# Designing a minibinder for a UspA domain protein

A single phenylalanine sits on a loop at the binding site of this UspA domain-containing protein from Chloroflexota, amid charged side chains and small nonpolar ones. The binder has 84 residues and three helices. All structures and effects described here come from computational prediction and scoring of the interface, with nothing measured.

Target sequence: MRILGCLDGTNSEQIQQAIATLVNNHEAVIGLIYVIDSGPRDEIGRKRSQLLRPLRASGQQEERIEAAEIAAAQDIFYEGKRGLAGAETLQRQGRPELEIVNTAAAWNADLIVIGTRSFQHLAPAIGPKSVGHVARFVLDHAPCPVLLVRPTDHHGFPIVR

Starting binder: DDDDDDDYSDDDVEERFYMHLLRLAQIQLRRAARENDRESFDQNMEFVDWILDDSDPSSEAYREFAREVLEEAEEYEEEFRRRQ

Structure prediction before any mutation:
């Protein structure tokens, strides 16, 4: 069974614990994917060009951003591999929603394990905005079953209208 | 569909971009502190200053996270001074 865990930089322990629970007694090949997100950078470049308000990043700052992205990925994988010895790391760059589903297909994933949202302060734990764009896209387009992982929170129940 | 409605307005794109940059800086500052690397710490504080100067934040989430990064960085600055 090939399990693809999706790391977002804030959820390594959550993803690792969910996978460890699923792989109770052995026979899984674990892959961990982290996507260096180029979507906002690409989109802001297009929109600022249309508005004649270019991003003020120098070439030195662009190199610093790229180096920081690579270093962050290394730290994220280090945290994600704790307790999952032998996990394969799959670093990608691009739009996370696309890279995840395409990697799942190419890697022959049998299951995708993904959190409800990437890093976001004040995001609701439950409700209409609790599942972010990446997770929604993966649920709609995945080539295999998807396990959505969210924090346990019994507050706000029962749901009322 | 839902993607267009939820995630990609002009203001949301800019905020997502600068939030992403702040997160990168935070990770780098933590690494610099862990490795006792003053030069890397100083370089990444310059990066934070640039991010905050280049951004035009409108949300409380962004401002609160920026505050967290700066407060954490002050703690590391004090640790670097104590090590001398």
């Amino acid at each position: 069974m090939r399990i693809l865990g999706c790391l977002d930089g804030t959820n390594s322990e959550q993803i690792q614990q969910a996978i460890a629970t699923l792989v109770n007694n052995h026979e899984a090949v674990i892959g961990l994917i982290y996507v260096i997100d180029s979507g906002p950078r690409d989109e802001i470049g297009r929109k600022r060009s249309q508005l004649l308000r270019p991003l003020r990043a120098s070439g030195q700052q662009e190199e610093r951003i790229e180096a920081a992205e690579i270093a962050a990925a290394q730290d994220i994988f280090y945290e994600g591999k704790r307790g999952l010895a032998g996990a394969e790391t799959l670093q990608r760059q691009g739009r996370p929603e696309l890279e995840i589903v395409n990697t799942a297909a190419a890697w022959n994933a049998d299951l995708i394990v993904i959190g409800t949202r990437s890093f976001q302060h004040l995001a609701p734990a439950i409700g209409p905005k609790s599942v972010g764009h990446v997770a929604r896209f993966v649920l709609d387009h995945a080539p295999c079953p998807v396990l959505l992982v969210r924090p346990t929170d019994h507050h706000g129940f029962p749901i009322v209208r | 569909d839902d993607d267009d409605d939820d995630d990609y307005s002009d203001d949301d794109v800019e905020e997502r971009f600068y939030m992403h940059l702040l997160r990168l800086a935070q990770i780098q500052l933590r690494r610099a502190a862990r490795e006792n690397d003053r030069e890397s710490f100083d370089q990444n504080m310059e990066f934070v200053d640039w991010i905050l100067d280049d951004s035009d934040p409108s949300s409380e989430a962004y401002r609160e996270f920026a505050r967290e990064v700066l407060e954490e960085a002050e703690e590391y600055e004090e640790e670097f001074r104590r090590r001398q």

Each round applies its changes to the working design, the best so far, and is compared with it.

## D3H and Y18F

What happens when the binder takes on D3H and Y18F?

The pair is predicted to be neutral and is not kept. Removing the hydroxyl from Y18, in the first helix, costs a hydrogen bond to the target's R48, apparently a dispensable one. Position 3, in the N-terminal loop, makes no lasting contact either way.

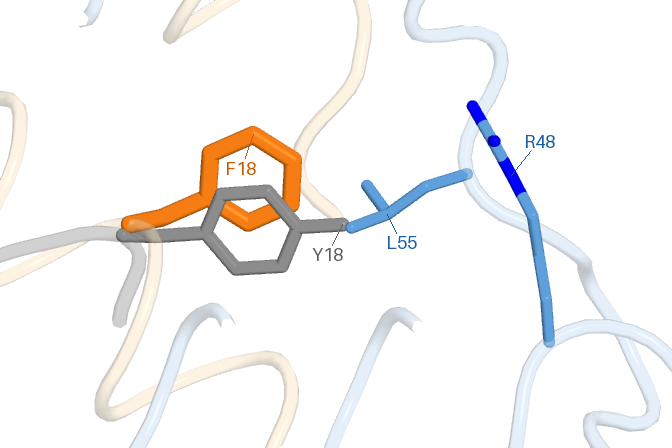
Y18F near the target's R48 and L55, with the old side chain gray, the new one orange and target residues blue. Dashes in these pictures mark polar contacts in a single prediction; only those that persist from model to model count as bonds in the text.

## R23F and I27L

How does the first helix respond to R23F and I27L?

The design is predicted to bind far better and becomes the working design. R23 only grazed the target's T10, whereas F23 rests against its G9, I76 and F119. L27 keeps the contact with the target's A72 and trades D75 for I76. Both changes plausibly cover nonpolar surface more fully, though their shares cannot be separated.

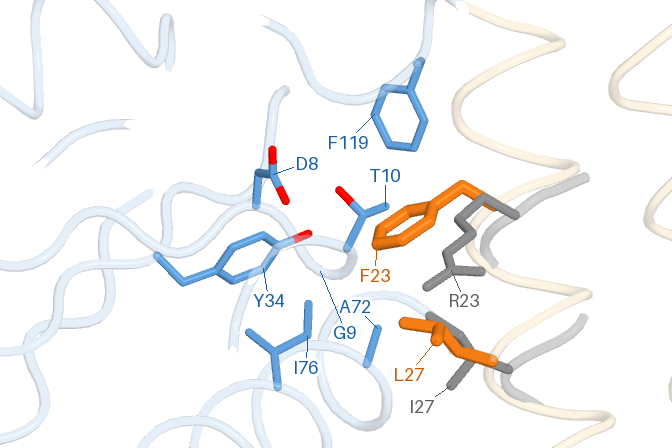
R23F and I27L with the target's G9, T10, A72, I76 and F119.

## D5P, F47W and S58E

What comes of combining D5P, F47W and S58E?

The result ranks higher, and all three are carried forward. In the second helix, W47 keeps phenylalanine's contacts with the target's R64 and I65, reaches A68 and hydrogen-bonds to Q61. Tryptophan's larger ring and NH group suit such a partly polar surface, although the gain belongs to the set. Of the loop residues, P5 brushes the target's H133 and E58 has no stable partner.

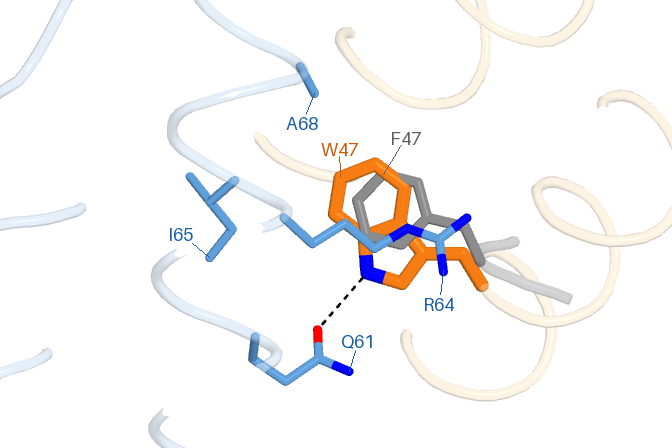
F47W beside the target's Q61, R64, I65 and A68.

## P5N, D54Q and E64D

Do P5N, D54Q and E64D make a difference?

They leave the ranking about level and are set aside. Q54, in the second helix, gives up a salt bridge to the target's R53. N5 loses a light touch on the target's H133, and the shorter D64, in the third helix, hardly reaches its L122. These contacts seem to matter little here.

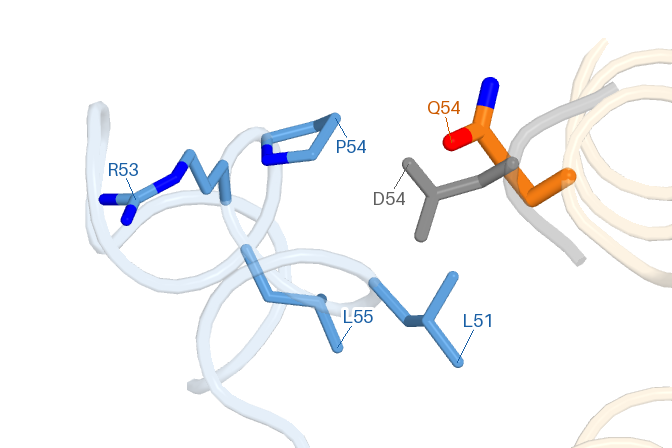
D54Q near the target's L51, R53, P54 and L55.

## S9T and E68L

Where do S9T and E68L leave the design?

No real change in binding is predicted, so the working design stays. E68, in the third helix, lay against the target's H121 and hydrogen-bonded to it. Leucine does neither, which suggests the interaction is optional. Loop position 9 has no persistent contact before or after.

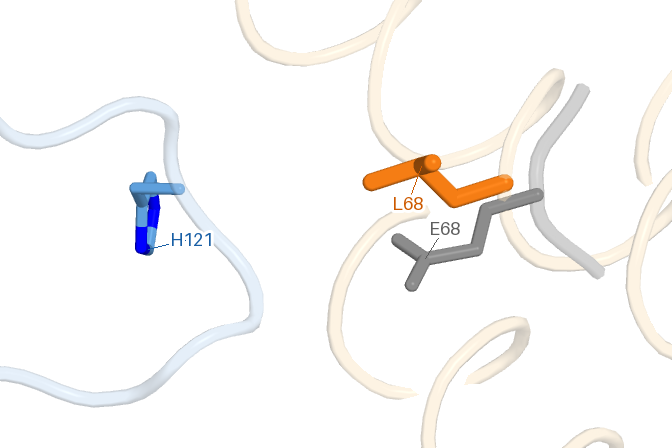
E68L beside the target's H121.

## R31H and E64R

What is the effect of R31H with E64R?

The combination is expected to hurt and is dropped. R31, in the first helix, formed a salt bridge with the target's D75 and a hydrogen bond to the backbone of A71. Histidine, shorter and mostly uncharged, only skims D75, a plausible source of the loss. R64 still leans on the target's L122, but its reversed charge may also contribute.

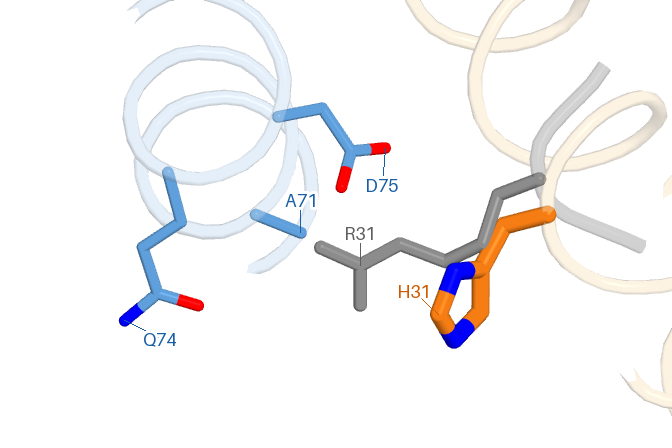
R31H with the target's A71, Q74 and D75.

## Y8L and F41L

How does the binder fare with Y8L and F41L?

These changes are predicted to improve binding, and both join the working design. Loop residue L8 lightly touches the target's E43 and K47, where tyrosine had no lasting contact. Position 41, in the second helix, stays out of the interface. Elsewhere, the binder's D3 and R16 gain salt bridges to the target's R117 and E43, respectively, so the benefit may be indirect.

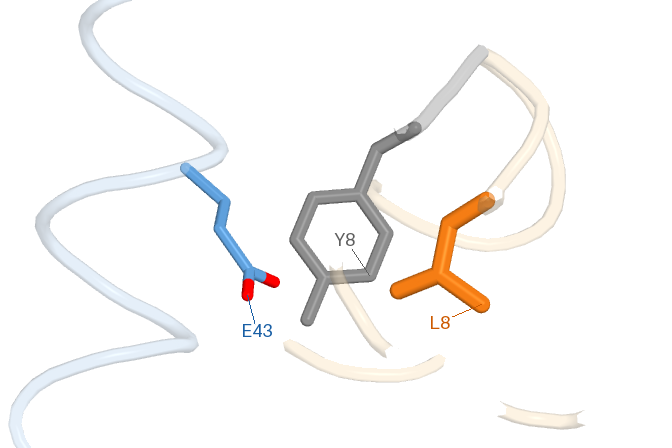
Y8L next to the target's E43.

## F17H, W47Y and E68T

What follows from F17H, W47Y and E68T together?

The design ranks far lower and is discarded. H17, in the first helix, keeps the target's R41 and I44 but loses I65. Y47 makes only glancing contact where tryptophan sat firmly, T68 lets go of the target's H121, and the binder shifts position. Shrinking both aromatic side chains around the target's I65 may undermine the fit.

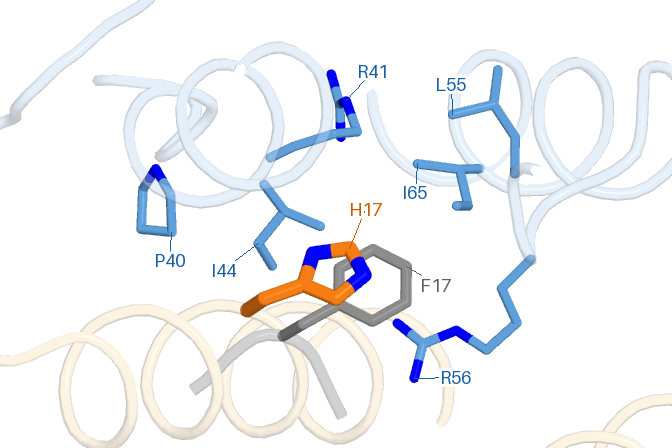
F17H among the target's P40, R41, I44 and I65.

## R31K and W47F

What do R31K and W47F do?

They are predicted to impair binding and are not adopted. Lysine keeps the positive charge, yet holds none of R31's contacts with the target's A71, Q74 and D75, perhaps because it lacks arginine's broad array of hydrogen-bond donors. F47 loses the target's Q61 and A68. Either change could account for the decline.

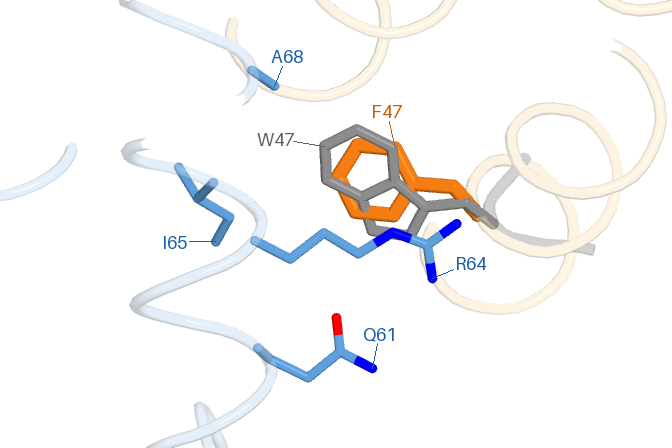
W47F against the target's Q61, R64, I65 and A68.

## D3I and R34L

How do D3I and R34L compare with the working design?

They rank about the same, and it stays unchanged. I3 forfeits salt bridges to the target's R117 and R136 and a hydrogen bond to the backbone of H133. L34, in the first helix, gives up a salt bridge to the target's D75. Exposed ion pairs compete with water, which may explain the small effect.

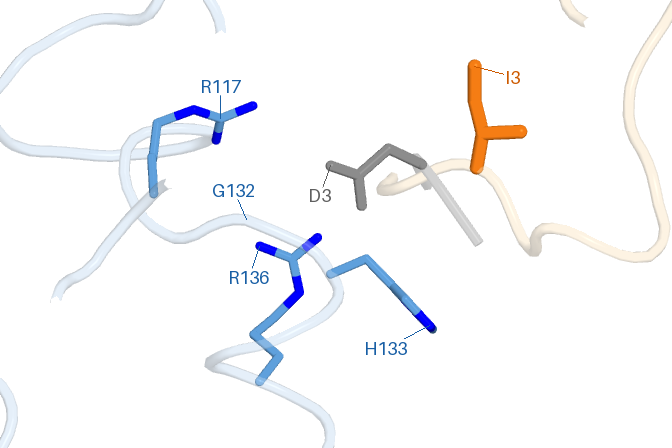
D3I near the target's R117, H133 and R136.

## L24I and E64D

What happens with L24I and E64D?

The binder is predicted to bind worse, so neither is kept. I24, in the first helix, meets the target's A68 and E69 just as leucine did, while D64 loosens its hold on the target's L122. The binder's F17 also loses the target's I65. Isoleucine's branching near the backbone may disturb the helix's fit, but the contacts do not settle the cause.

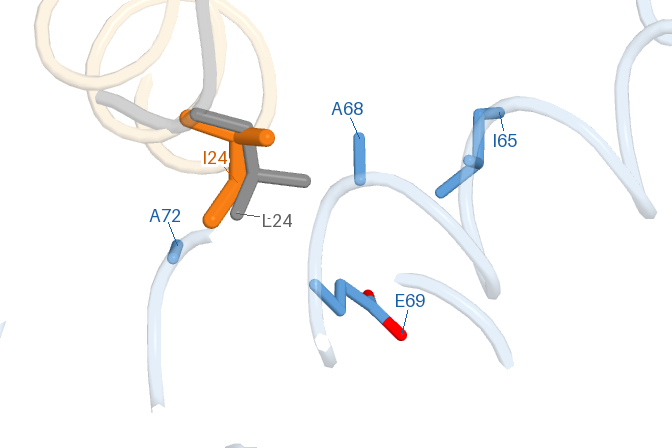
L24I with the target's I65, A68, E69 and A72.

## D1E and D10I

Do D1E and D10I alter the outlook?

Their predicted effect is neutral, and they are left behind. E1, at the binder's tip, loses a salt bridge to the target's K129. In the first helix, I10 replaces a salt bridge to the target's K47 with nonpolar contact and still touches L51, possibly an even trade.

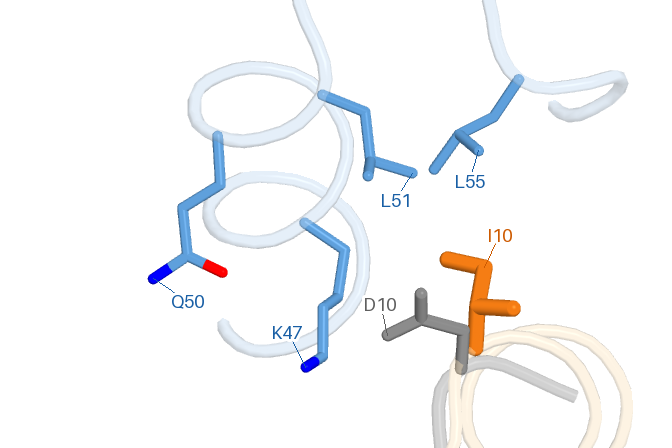
D10I beside the target's K47, Q50, L51 and L55.

## D6E and D54E

What results from lengthening two acids with D6E and D54E?

The ranking hardly moves, and the working design stands. E6, in the N-terminal loop, loses a salt bridge to the target's R95. E54 gains one with the target's R56, plus a backbone hydrogen bond to R53, where D54 by now had no stable contact. Loss and gain may cancel, or both may be minor.

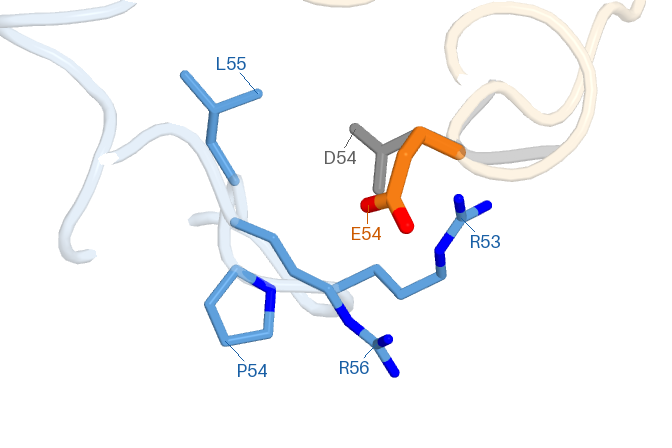
D54E near the target's R53, P54, L55 and R56.

## L24Y and D54W

How does the interface take L24Y and D54W?

The pair is predicted to be deleterious and is dropped. Y24 adds a hydrogen bond to the target's Y34 and contacts with its I65 and A72, while W54 lies against the target's R56. However, the binder's F17 loses the target's I65, and its F23 loses G9. The added bulk may displace well-fitted neighbors.

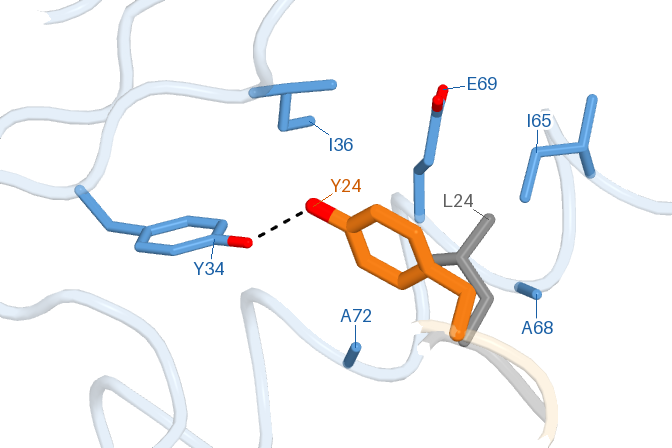
L24Y among the target's Y34, I65, A68, E69 and A72.

## P5W and W47Y

What about P5W with W47Y?

This design ranks lower and is not carried forward. W5 moves from the target's H133 to its R95. Y47 retains only the target's R64, and the binder's nearby W50 loses the target's Q61. Tyrosine seems a poor substitute for tryptophan here, although the loop change may share the cost.

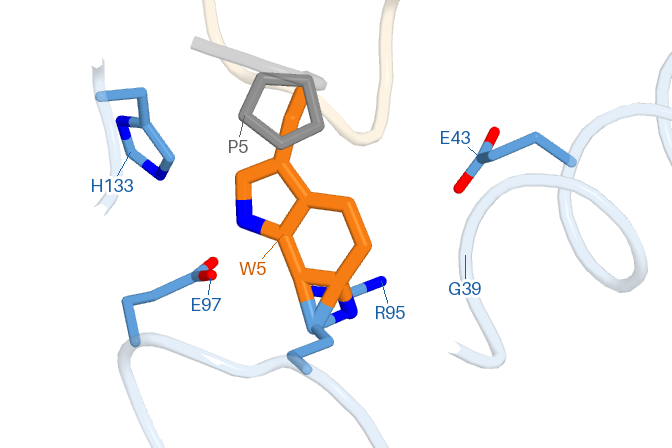
P5W near the target's E43, R95, E97 and H133.

## D4M, W47F and E68D

What do D4M, W47F and E68D bring?

Together they are expected to hurt, so the working design remains. F47 again lacks the target's Q61 and A68. M4 leaves the target's H133, other residues in its loop lose salt bridges, and D68 scarcely reaches the target's H121. The decline fits earlier replacements of W47, though none was tested alone.

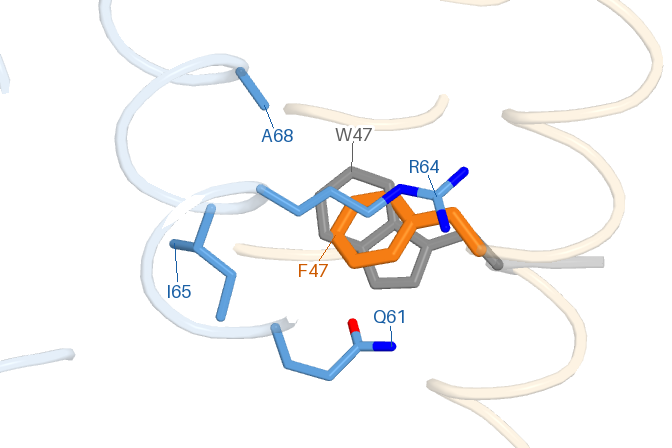
W47F with the target's Q61, R64, I65 and A68.

## What the target wants from a binder

The best design carries D5P, Y8L, R23F, I27L, F41L, F47W and S58E. It ranks far higher than the start, and its interface is predicted with confidence.

Final binder: DDDDPDDLSDDDVEERFYMHLLFLAQLQLRRAARENDRESLDQNMEWVDWILDDSDPESEAYREFAREVLEEAEEYEEEFRRRQ

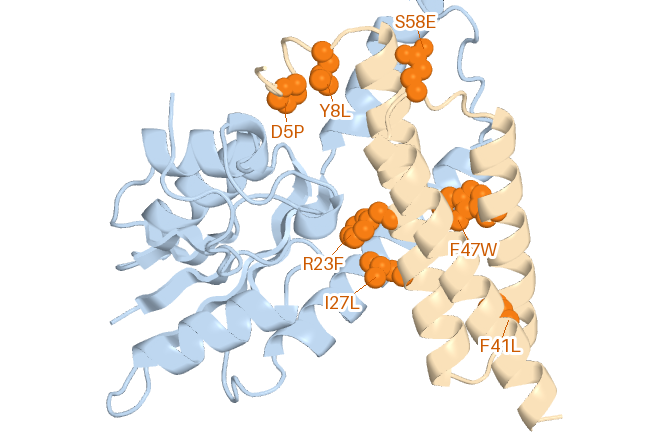
The final complex, with the target pale blue, the binder pale orange and side chains that differ from the start as orange spheres.

The predictions favor a nonpolar face on the binder's first helix: F17 against the target's I44 and I65, F23 against G9 and F119, L24 against A68 and E69, and L27 against A72 and I76. They also favor two binder side chains that combine close contact with hydrogen bonding: R31 at the target's A71, Q74 and D75, and W47 across its Q61, R64, I65 and A68. Leucines at binder positions 8 and 41 are favored as a pair, perhaps indirectly.

Changes to avoid, all judged in combination with others, are histidine at binder position 17, isoleucine or tyrosine at 24, histidine or lysine at 31, and smaller rings at 47. Salt bridges from binder positions 1, 3, 6, 10, 34 and 54 appear more negotiable, and extra contacts are not expected to help if they unsettle the nonpolar core.